# Side-chain changes in a minibinder against matrixin

The target is matrixin from Actinomycetes.

Target sequence: MIRRSVLRGVAIGAVGLLAVGATQQSASATYYDGGLSTLSFSVRPVSINDVWIGYLDTARGYWNATSAGTHITRSSTSKNSYTAGRWNYSWGGRYTPTGSGSSRTFRVEVNVQYLEARAGSSLKTWILSTSTHELGHALKLADNPSTTKASLMKYDRDPAKIYKPQSYDISEVVKYS

Starting binder sequence: MKLTKEELEKYGLVEEDIPGFSGKRTYQFPKEATPEQIKAFNEKLKKYKKENPDDETILVMTI

In silico complex, binder last:
């Protein structure tokens, strides 16, 4: 087979060392500029019922239970918001920051229409996965890290299986705090 | 921060108009964006905002 042929010898020895080793370090960073300047902040439930407030409480509880040192509370006066709705968009969750520094706030939107179309019998865990993921952005985590470790922030995670912060996510929050 | 078409393609970004953020530059990554593109733009934006603290460029995250 020619595809492993003439170039195979030179690529094989160097493949994992030069290209992968050097770029792997750069590609694994998950920093997101849109996160908050603190690990302690409140969130206001907006236009959602008690079931959905329960999802918010569960998601923030997942983060607060970790060694990352987060203290995410619920407050009816917070400028950070969490809502759910039905939109014809190609996303299940959206995190929108505004302002800068200590004045930064965020809006999290969970798209029930998107999640219902994909989750099957796992809708609750998909909602929890999405909600916990979006709170990760407030903690300075970007989307889609290239790590081989399990991560709440990966595009290709299975939301039915990964709906809590993973050890990789926790270490990255600590790194950027 | 105003990005050229070439820069949008380089970083795998799209420009969005989000209600309530009129007059602000809002960008997001479609699901095709690579980890390298996301990291590179976040580092660029961090440096840019340090140098331009009044800039109101918004990077939105979607899943």
């Amino acid at each position: 087979m020619i595809r492993r042929s003439v170039l195979r010898g030179v690529a094989i020895g160097a493949v994992g060392l030069l290209a992968v080793g050097a770029t792997q370090q750069s590609a694994s960073a998950t920093y997101y500029d849109g996160g908050l300047s603190t690990l302690s902040f409140s969130v206001r439930p907006v236009s959602i019922n008690d079931v959905w407030i329960g999802y918010l409480d569960t998601a923030r509880g997942y983060w607060n239970a970790t060694s990352a040192g987060t203290h995410i509370t619920r407050s009816s006066t917070s400028k950070n918001s969490y809502t759910a709705g039905r939109w014809n968009y190609s996303w299940g969750g959206r995190y929108t920051p505004t302002g800068s520094g200590s004045s930064r706030t965020f809006r999290v939107e969970v798209n029930v229409q998107y999640l219902e179309a994909r989750a099957g019998s796992s809708l609750k865990t998909w909602i929890l996965s999405t909600s916990t993921h979006e709170l990760g952005h407030a903690l300075k985590l970007a989307d889609n890290p290239s790590t081989t470790k399990a991560s709440l922030m990966k595009y290709d995670r299975d939301p039915a299986k990964i709906y809590k912060p993973q050890s990789y996510d926790i270490s990255e929050v600590v790194k950027y705090s | 921060m105003k990005l050229t078409k070439e820069e949008l393609e380089k970083y795998g970004l799209v420009e969005e108009d989000i209600p309530g953020f009129s007059g602000k530059r809002t960008y997001q990554f479609p699901k095709e964006a690579t980890p390298e593109q996301i990291k590179a733009f976040n580092e660029k934006l961090k440096k840019y905002k340090k140098e331009n603290p009044d800039d109101e460029t918004i990077l939105v995250m979607t899943i």

Every structure and every effect on binding described here is a computed estimate, plausible perhaps, but not measured.

1. The first candidate carries L59V. In the starting binder, our initial incumbent, loop residue L59 rests against the target's Y32 and hydrogen-bonds to it through the backbone. Under L59V, predicted affinity for the target goes down. The candidate has no reliable bound arrangement, so its contacts cannot be read. Valine is shorter than leucine and branches nearer the backbone, and it may fit the tyrosine ring less well. L59 stays.

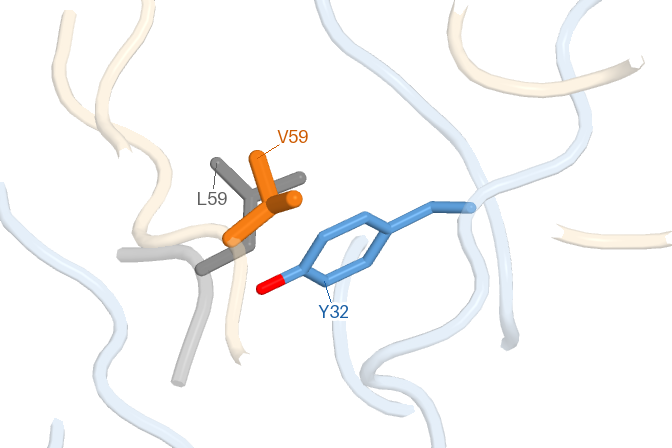
L59V beside the target's Y32, with the old side chain in gray, the new one in orange and the target in blue. The close-ups each come from a single predicted structure, whose polar contacts are dashed; the text follows the consensus of the predictions, so the two can differ.

2. F21L changes a binder loop residue that lies against the target's T96 and T98. With this mutation, affinity is predicted to increase greatly. L21 only grazes the two threonines, while the binder's K31 gains a hydrogen bond to the backbone of the target's S90. The local contacts do not explain so large a gain, though removing a bulky ring may let the binder settle better elsewhere. This candidate becomes the incumbent.

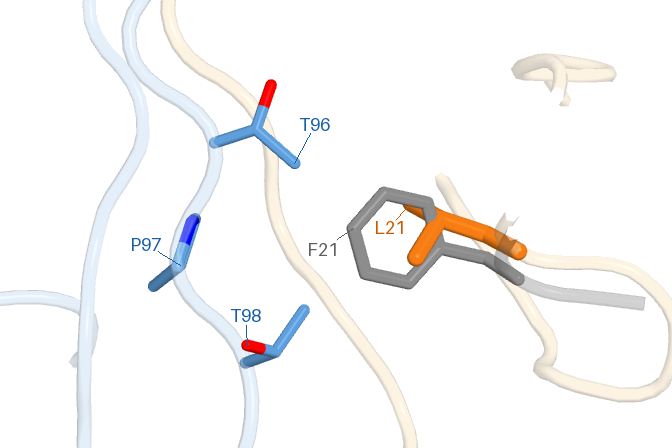
F21L with the target's T96, P97 and T98.

3. K46A shortens a lysine in the binder's second helix that leans on the target's Y31. What this does to predicted binding, relative to the incumbent, is reduce it. A46 loses Y31 and scarcely reaches the target's D33, and the binder's neighboring L45 stops packing against D33. In this background, the lysine's long hydrocarbon stem probably helps seat the helix against the target loop. The incumbent stands.

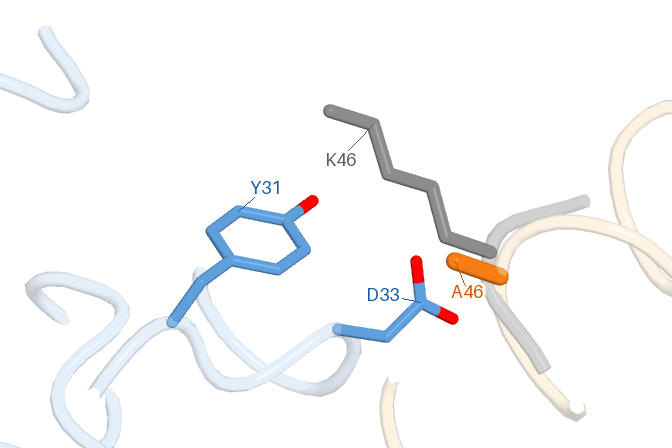
K46A with the target's Y31 and D33.

4. K46E+M61I reverses the charge of that lysine and alters the binder's third strand. There M61 nestles among the target's Y32, H137, A142 and D143, and pairs its backbone with that of the target's Y95. Taken together, the mutations appear to disfavor binding strongly in the prediction. No convincing complex emerges. A branched isoleucine may fit poorly where flexible methionine lay, or the glutamate may be repelled by the target's D33, but the two effects cannot be separated. Neither mutation is kept.

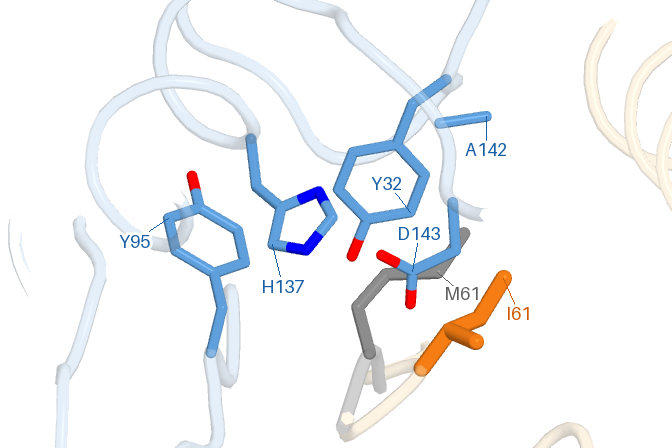
M61I, overlaid on the incumbent's pose, with the target's Y32, Y95, H137, A142 and D143.

5. P30Y+I63T changes a binder loop proline that brushes the target's Y155, along with the end of the third strand. I63 makes backbone hydrogen bonds with the target's G92 and G93 and packs against its G93, H133 and Y155. Carrying both mutations, the binder is about unchanged in predicted binding. Y30 still only brushes Y155. T63 keeps the backbone bonds and the H133 contact, gives up the other packing, and hydrogen-bonds to the target's E134. Elsewhere, the binder's K31 and L45 lose their contacts with the target's S90 and D33. Gains and losses may cancel, and the incumbent remains.

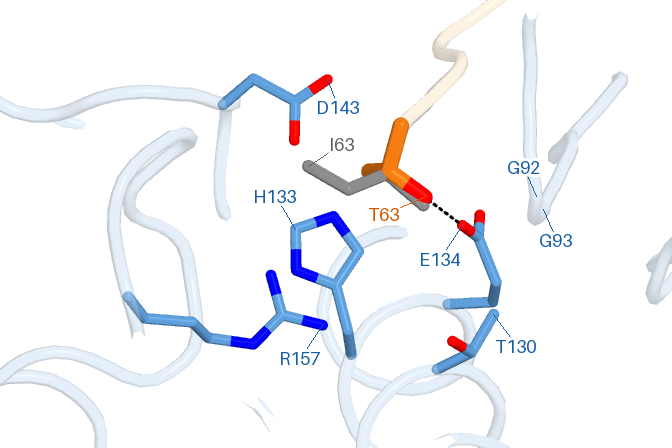
I63T with the target's G92, G93, T130, H133, E134, D143 and R157.

6. K24L+L59M alters two binder loop residues: K24, which just reaches the target's T98, and L59, which lies on the target's Y32. Put simply, the pair is predicted to make this binder stick far less tightly. The candidate cannot be placed on the target with confidence. A second setback involving position 59 hints that leucine's shape suits Y32, although K24L could also be responsible here. Both mutations are dropped.

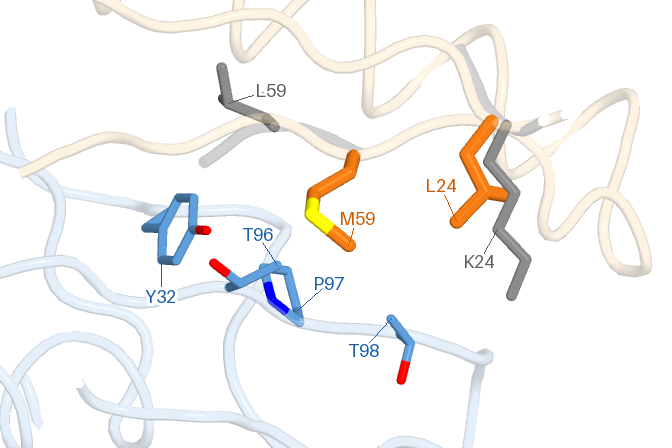
L59M and K24L, overlaid on the incumbent's pose, with the target's Y32, T96, P97 and T98.

7. I38T+I63H replaces two binder isoleucines with more polar residues. I38, in the second helix, packs against the target's D143 and Y155, while I63 touches the same tyrosine as well as the target's G93 and H133. Under I38T+I63H, computed affinity goes down sharply. The prediction offers no trustworthy contacts. Threonine may supply too little nonpolar surface at 38, or a rigid histidine ring may fit badly at 63. The incumbent is retained.

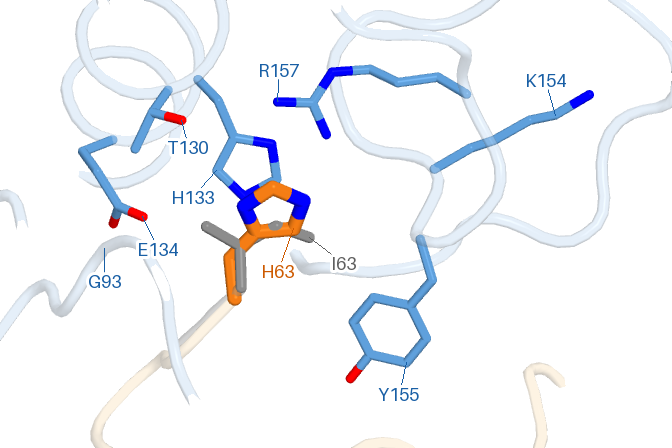
I63H with the target's G93, T130, H133, E134, K154, Y155 and R157.

8. I38K puts a lysine in place of the helix isoleucine that meets the target's D143 and Y155. In this event, affinity is expected to decrease greatly. No well-defined binding mode is found. A nearby aspartate might seem to invite a positive charge, but packing against an acidic residue does not guarantee the geometry for a salt bridge. The site more likely needs a compact nonpolar group, which would also fit candidate 7. I38 stays.

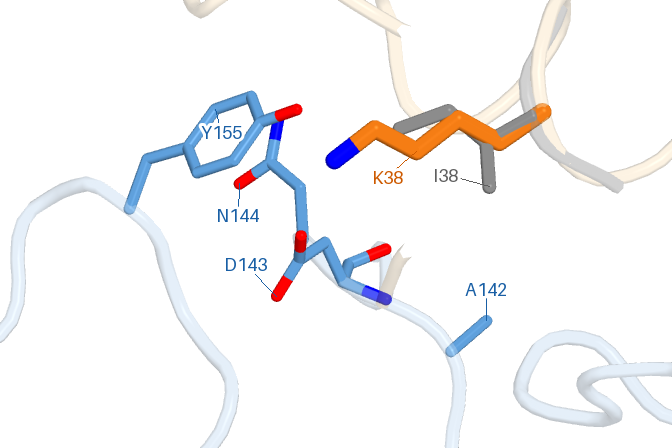
I38K, overlaid on the incumbent's pose, with the target's A142, D143, N144 and Y155.

9. N42L+T62V makes two polar binder residues nonpolar. N42, in the second helix, touches the target's Y32 and hydrogen-bonds to the backbone of its D33, while T62, in the third strand, lies against the target's W91 and R94. What the pair does to modelled binding is reduce it severely. L42 merely skims the target's Y31, V62 has no lasting partner, and the binder's K46 comes away from Y31. The binder seems to have shifted, perhaps because leucine cannot make asparagine's hydrogen bond, though either mutation could be the cause. Neither is adopted.

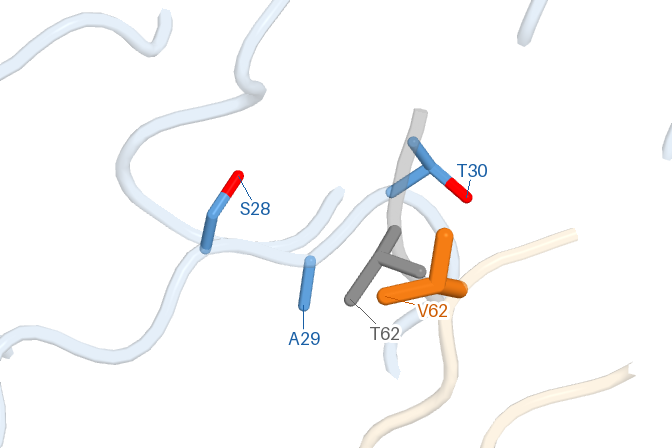
T62V, with the incumbent overlaid on the candidate's pose, near the target's S28, A29 and T30.

10. I63Q changes only the binder's terminal isoleucine, which pairs with the backbone of the target's G92 and G93 and packs against its G93, H133 and Y155. Taken on its own, I63Q appears to favor binding in the prediction. Q63 preserves the backbone pairing and the H133 contact, and adds hydrogen bonds to the target's E134 and R157. A glutamine amide both donates and accepts hydrogen bonds, so it can plausibly serve the acidic and the basic partner at once, whereas the shorter threonine of candidate 5 bonds only to E134. The incumbent is now F21L+I63Q.

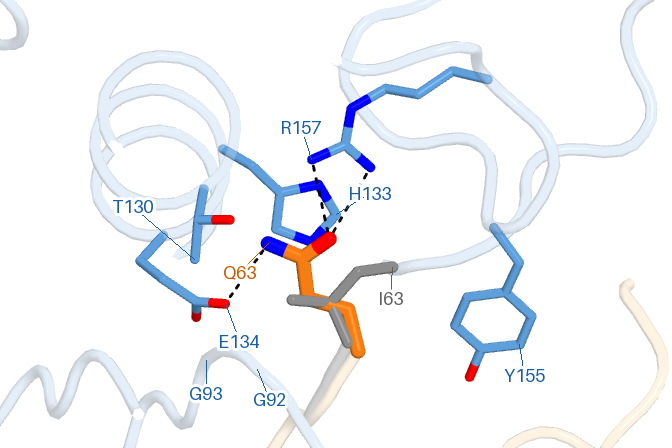
I63Q with the target's G92, G93, T130, H133, E134, Y155 and R157.

11. M61W enlarges the binder strand residue surrounded by the target's Y32, H137, A142 and D143. Carrying M61W, the binder is greatly impaired in predicted binding relative to the incumbent. W61 keeps all of methionine's contacts and even adds packing against the target's Y95, but the binder's N42 loses its hold on the target's Y32 and D33. The large ring may wedge the second helix away, so that a local gain costs more elsewhere. M61 stays.

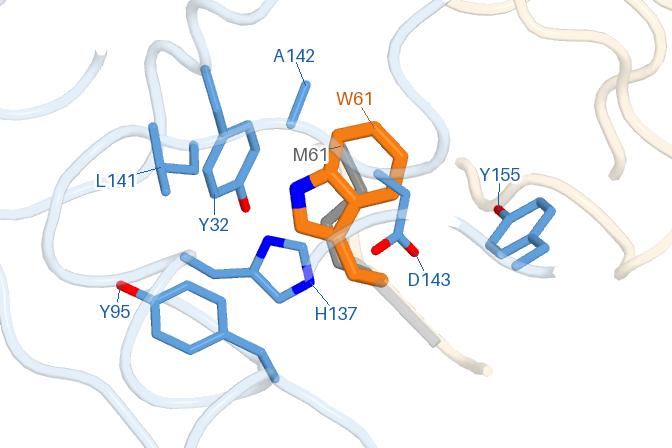
M61W with the target's Y32, Y95, H137, L141, A142, D143 and Y155.

12. K31H+M61R changes the same methionine together with a binder loop lysine. In the incumbent, K31 hydrogen-bonds to the backbone of the target's S90, and both bonds to and rests on the target's Y114. Put simply, the binder is now expected to stick much less tightly. Its position on the target is uncertain. Arginine may pay heavily for bringing a charge into methionine's snug site, and histidine may be too short to replace the lysine, but neither effect is isolated. The incumbent holds.

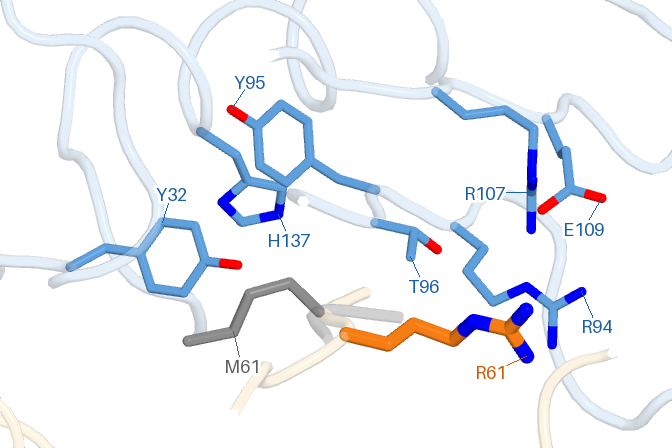
M61R, overlaid on the incumbent's pose, with the target's Y32, R94, Y95, T96, R107, E109 and H137.

13. L45R+V60W replaces a leucine of the binder's second helix that touches the target's D33, and a binder loop valine that sits against the target's R94 and T96. Under these mutations, predicted affinity falls steeply. No dependable complex shows whether the new arginine pairs with D33, and this candidate alone cannot tell us which mutation does the damage. Both are set aside.

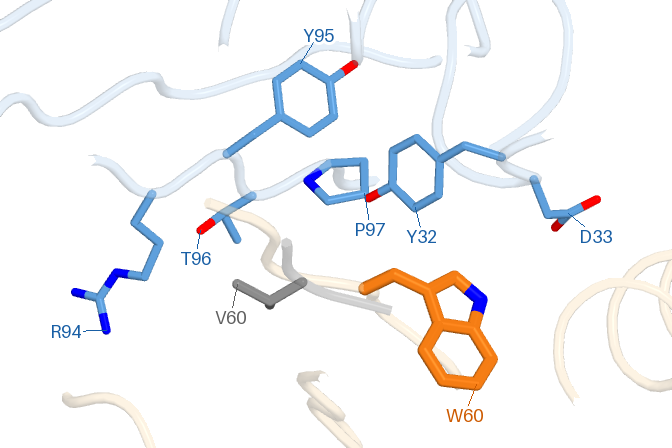
V60W, overlaid on the incumbent's pose, with the target's Y32, D33, R94, Y95, T96 and P97.

14. V60W now appears alone, replacing the valine next to the target's R94 and T96 while the binder keeps L45. In this event, affinity is predicted to decrease greatly. Again the binder finds no clear seat. Tryptophan is therefore sufficient for a large loss, probably because it is too bulky to lie so close to the target strand, and the effect of L45R remains unknown. The incumbent is unchanged.

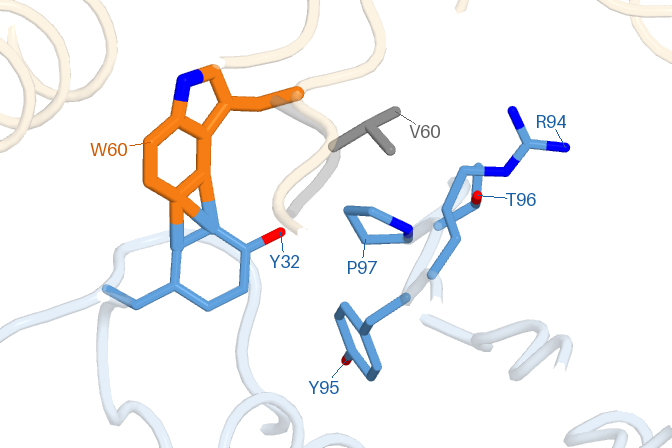
V60W with the target's Y32, R94, Y95, T96 and P97.

15. V60T exchanges one methyl group for a hydroxyl on the valine facing the target's R94 and T96. What this does to predicted binding is improve it. T60 packs against the same residues, while the binder's E16 gains a salt bridge with R94 and its K39 gains a hydrogen bond to the target's S28. Unlike tryptophan, threonine preserves valine's size and branching, and its polarity may suit these polar neighbors, although no hydrogen bond from T60 to the target appears. V60T joins the incumbent.

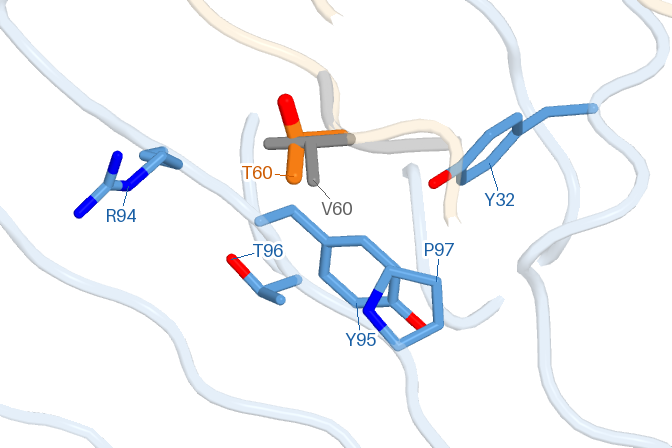
V60T with the target's Y32, R94, Y95, T96 and P97.

16. P30K+K46A changes a binder loop proline that now has no stable target contact, and the helix lysine that now rests on the target's D33. Taken as a pair, the mutations appear to favor computed binding. K30 finds no steady partner, and A46 still touches D33. The binder's A33, K39 and N42 lose hydrogen bonds to the target's N144, S28 and D33, respectively, so the contacts do not explain the gain. K46A alone is unfavorable in candidate 3, and the difference could come from P30K or from the mutations adopted since. Both mutations are kept.

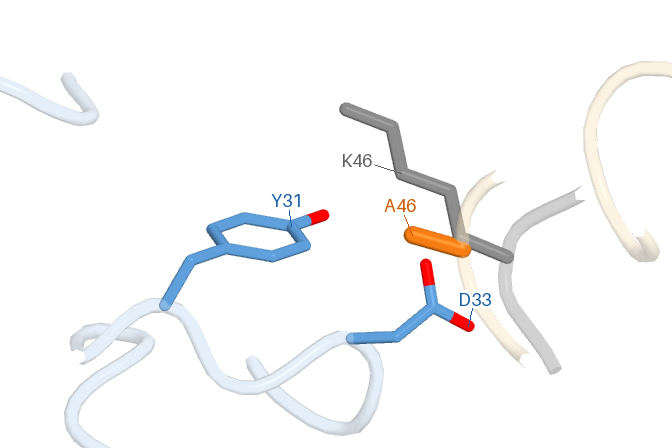
K46A with the target's Y31 and D33.

The best design overall carries F21L+P30K+K46A+V60T+I63Q. It is predicted to bind far better than the starting binder, and its interface is modelled with confidence.

Final binder sequence: MKLTKEELEKYGLVEEDIPGLSGKRTYQFKKEATPEQIKAFNEKLAKYKKENPDDETILTMTQ

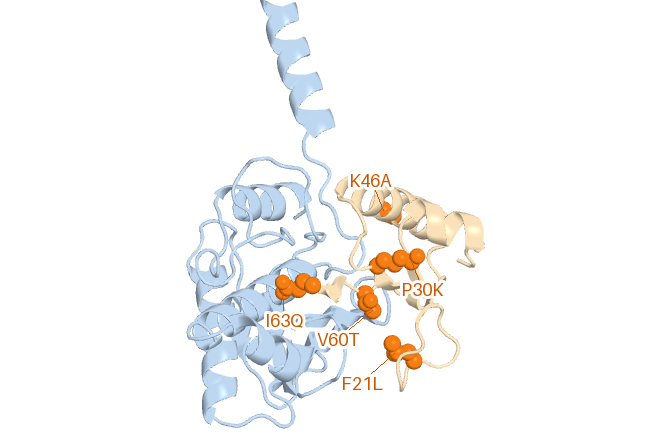
The whole final complex, with the target in pale blue, the binder in pale orange and the side chains that differ from the start as orange spheres.

The predictions favor an interface built on binder residues 58 to 63, with the backbone at 61 and 63 paired to the target's Y95, G92 and G93. Along this segment they prefer leucine at 59 against the target's Y32, a small polar threonine at 60 beside its R94 and T96, and flexible methionine at 61 among its Y32, H137, A142 and D143. Threonine remains at 62, on the target's W91 and R94, and at 63 glutamine offers an amide that reaches both E134 and R157 of the target.

The binder's second helix supplies further support, with nonpolar I38 against the target's D143 and Y155, and N42 against its Y32. At binder position 21, near the target's T98, leucine is strongly preferred to phenylalanine, while alanine at 46 is favored only in combination with other changes. The clearest things to avoid are tryptophan at 60 or 61, lysine at 38 and valine at 59. Isoleucine or arginine at 61 and nonpolar residues at 42 and 62 also go with poor predicted binding, though that evidence comes only from paired mutations.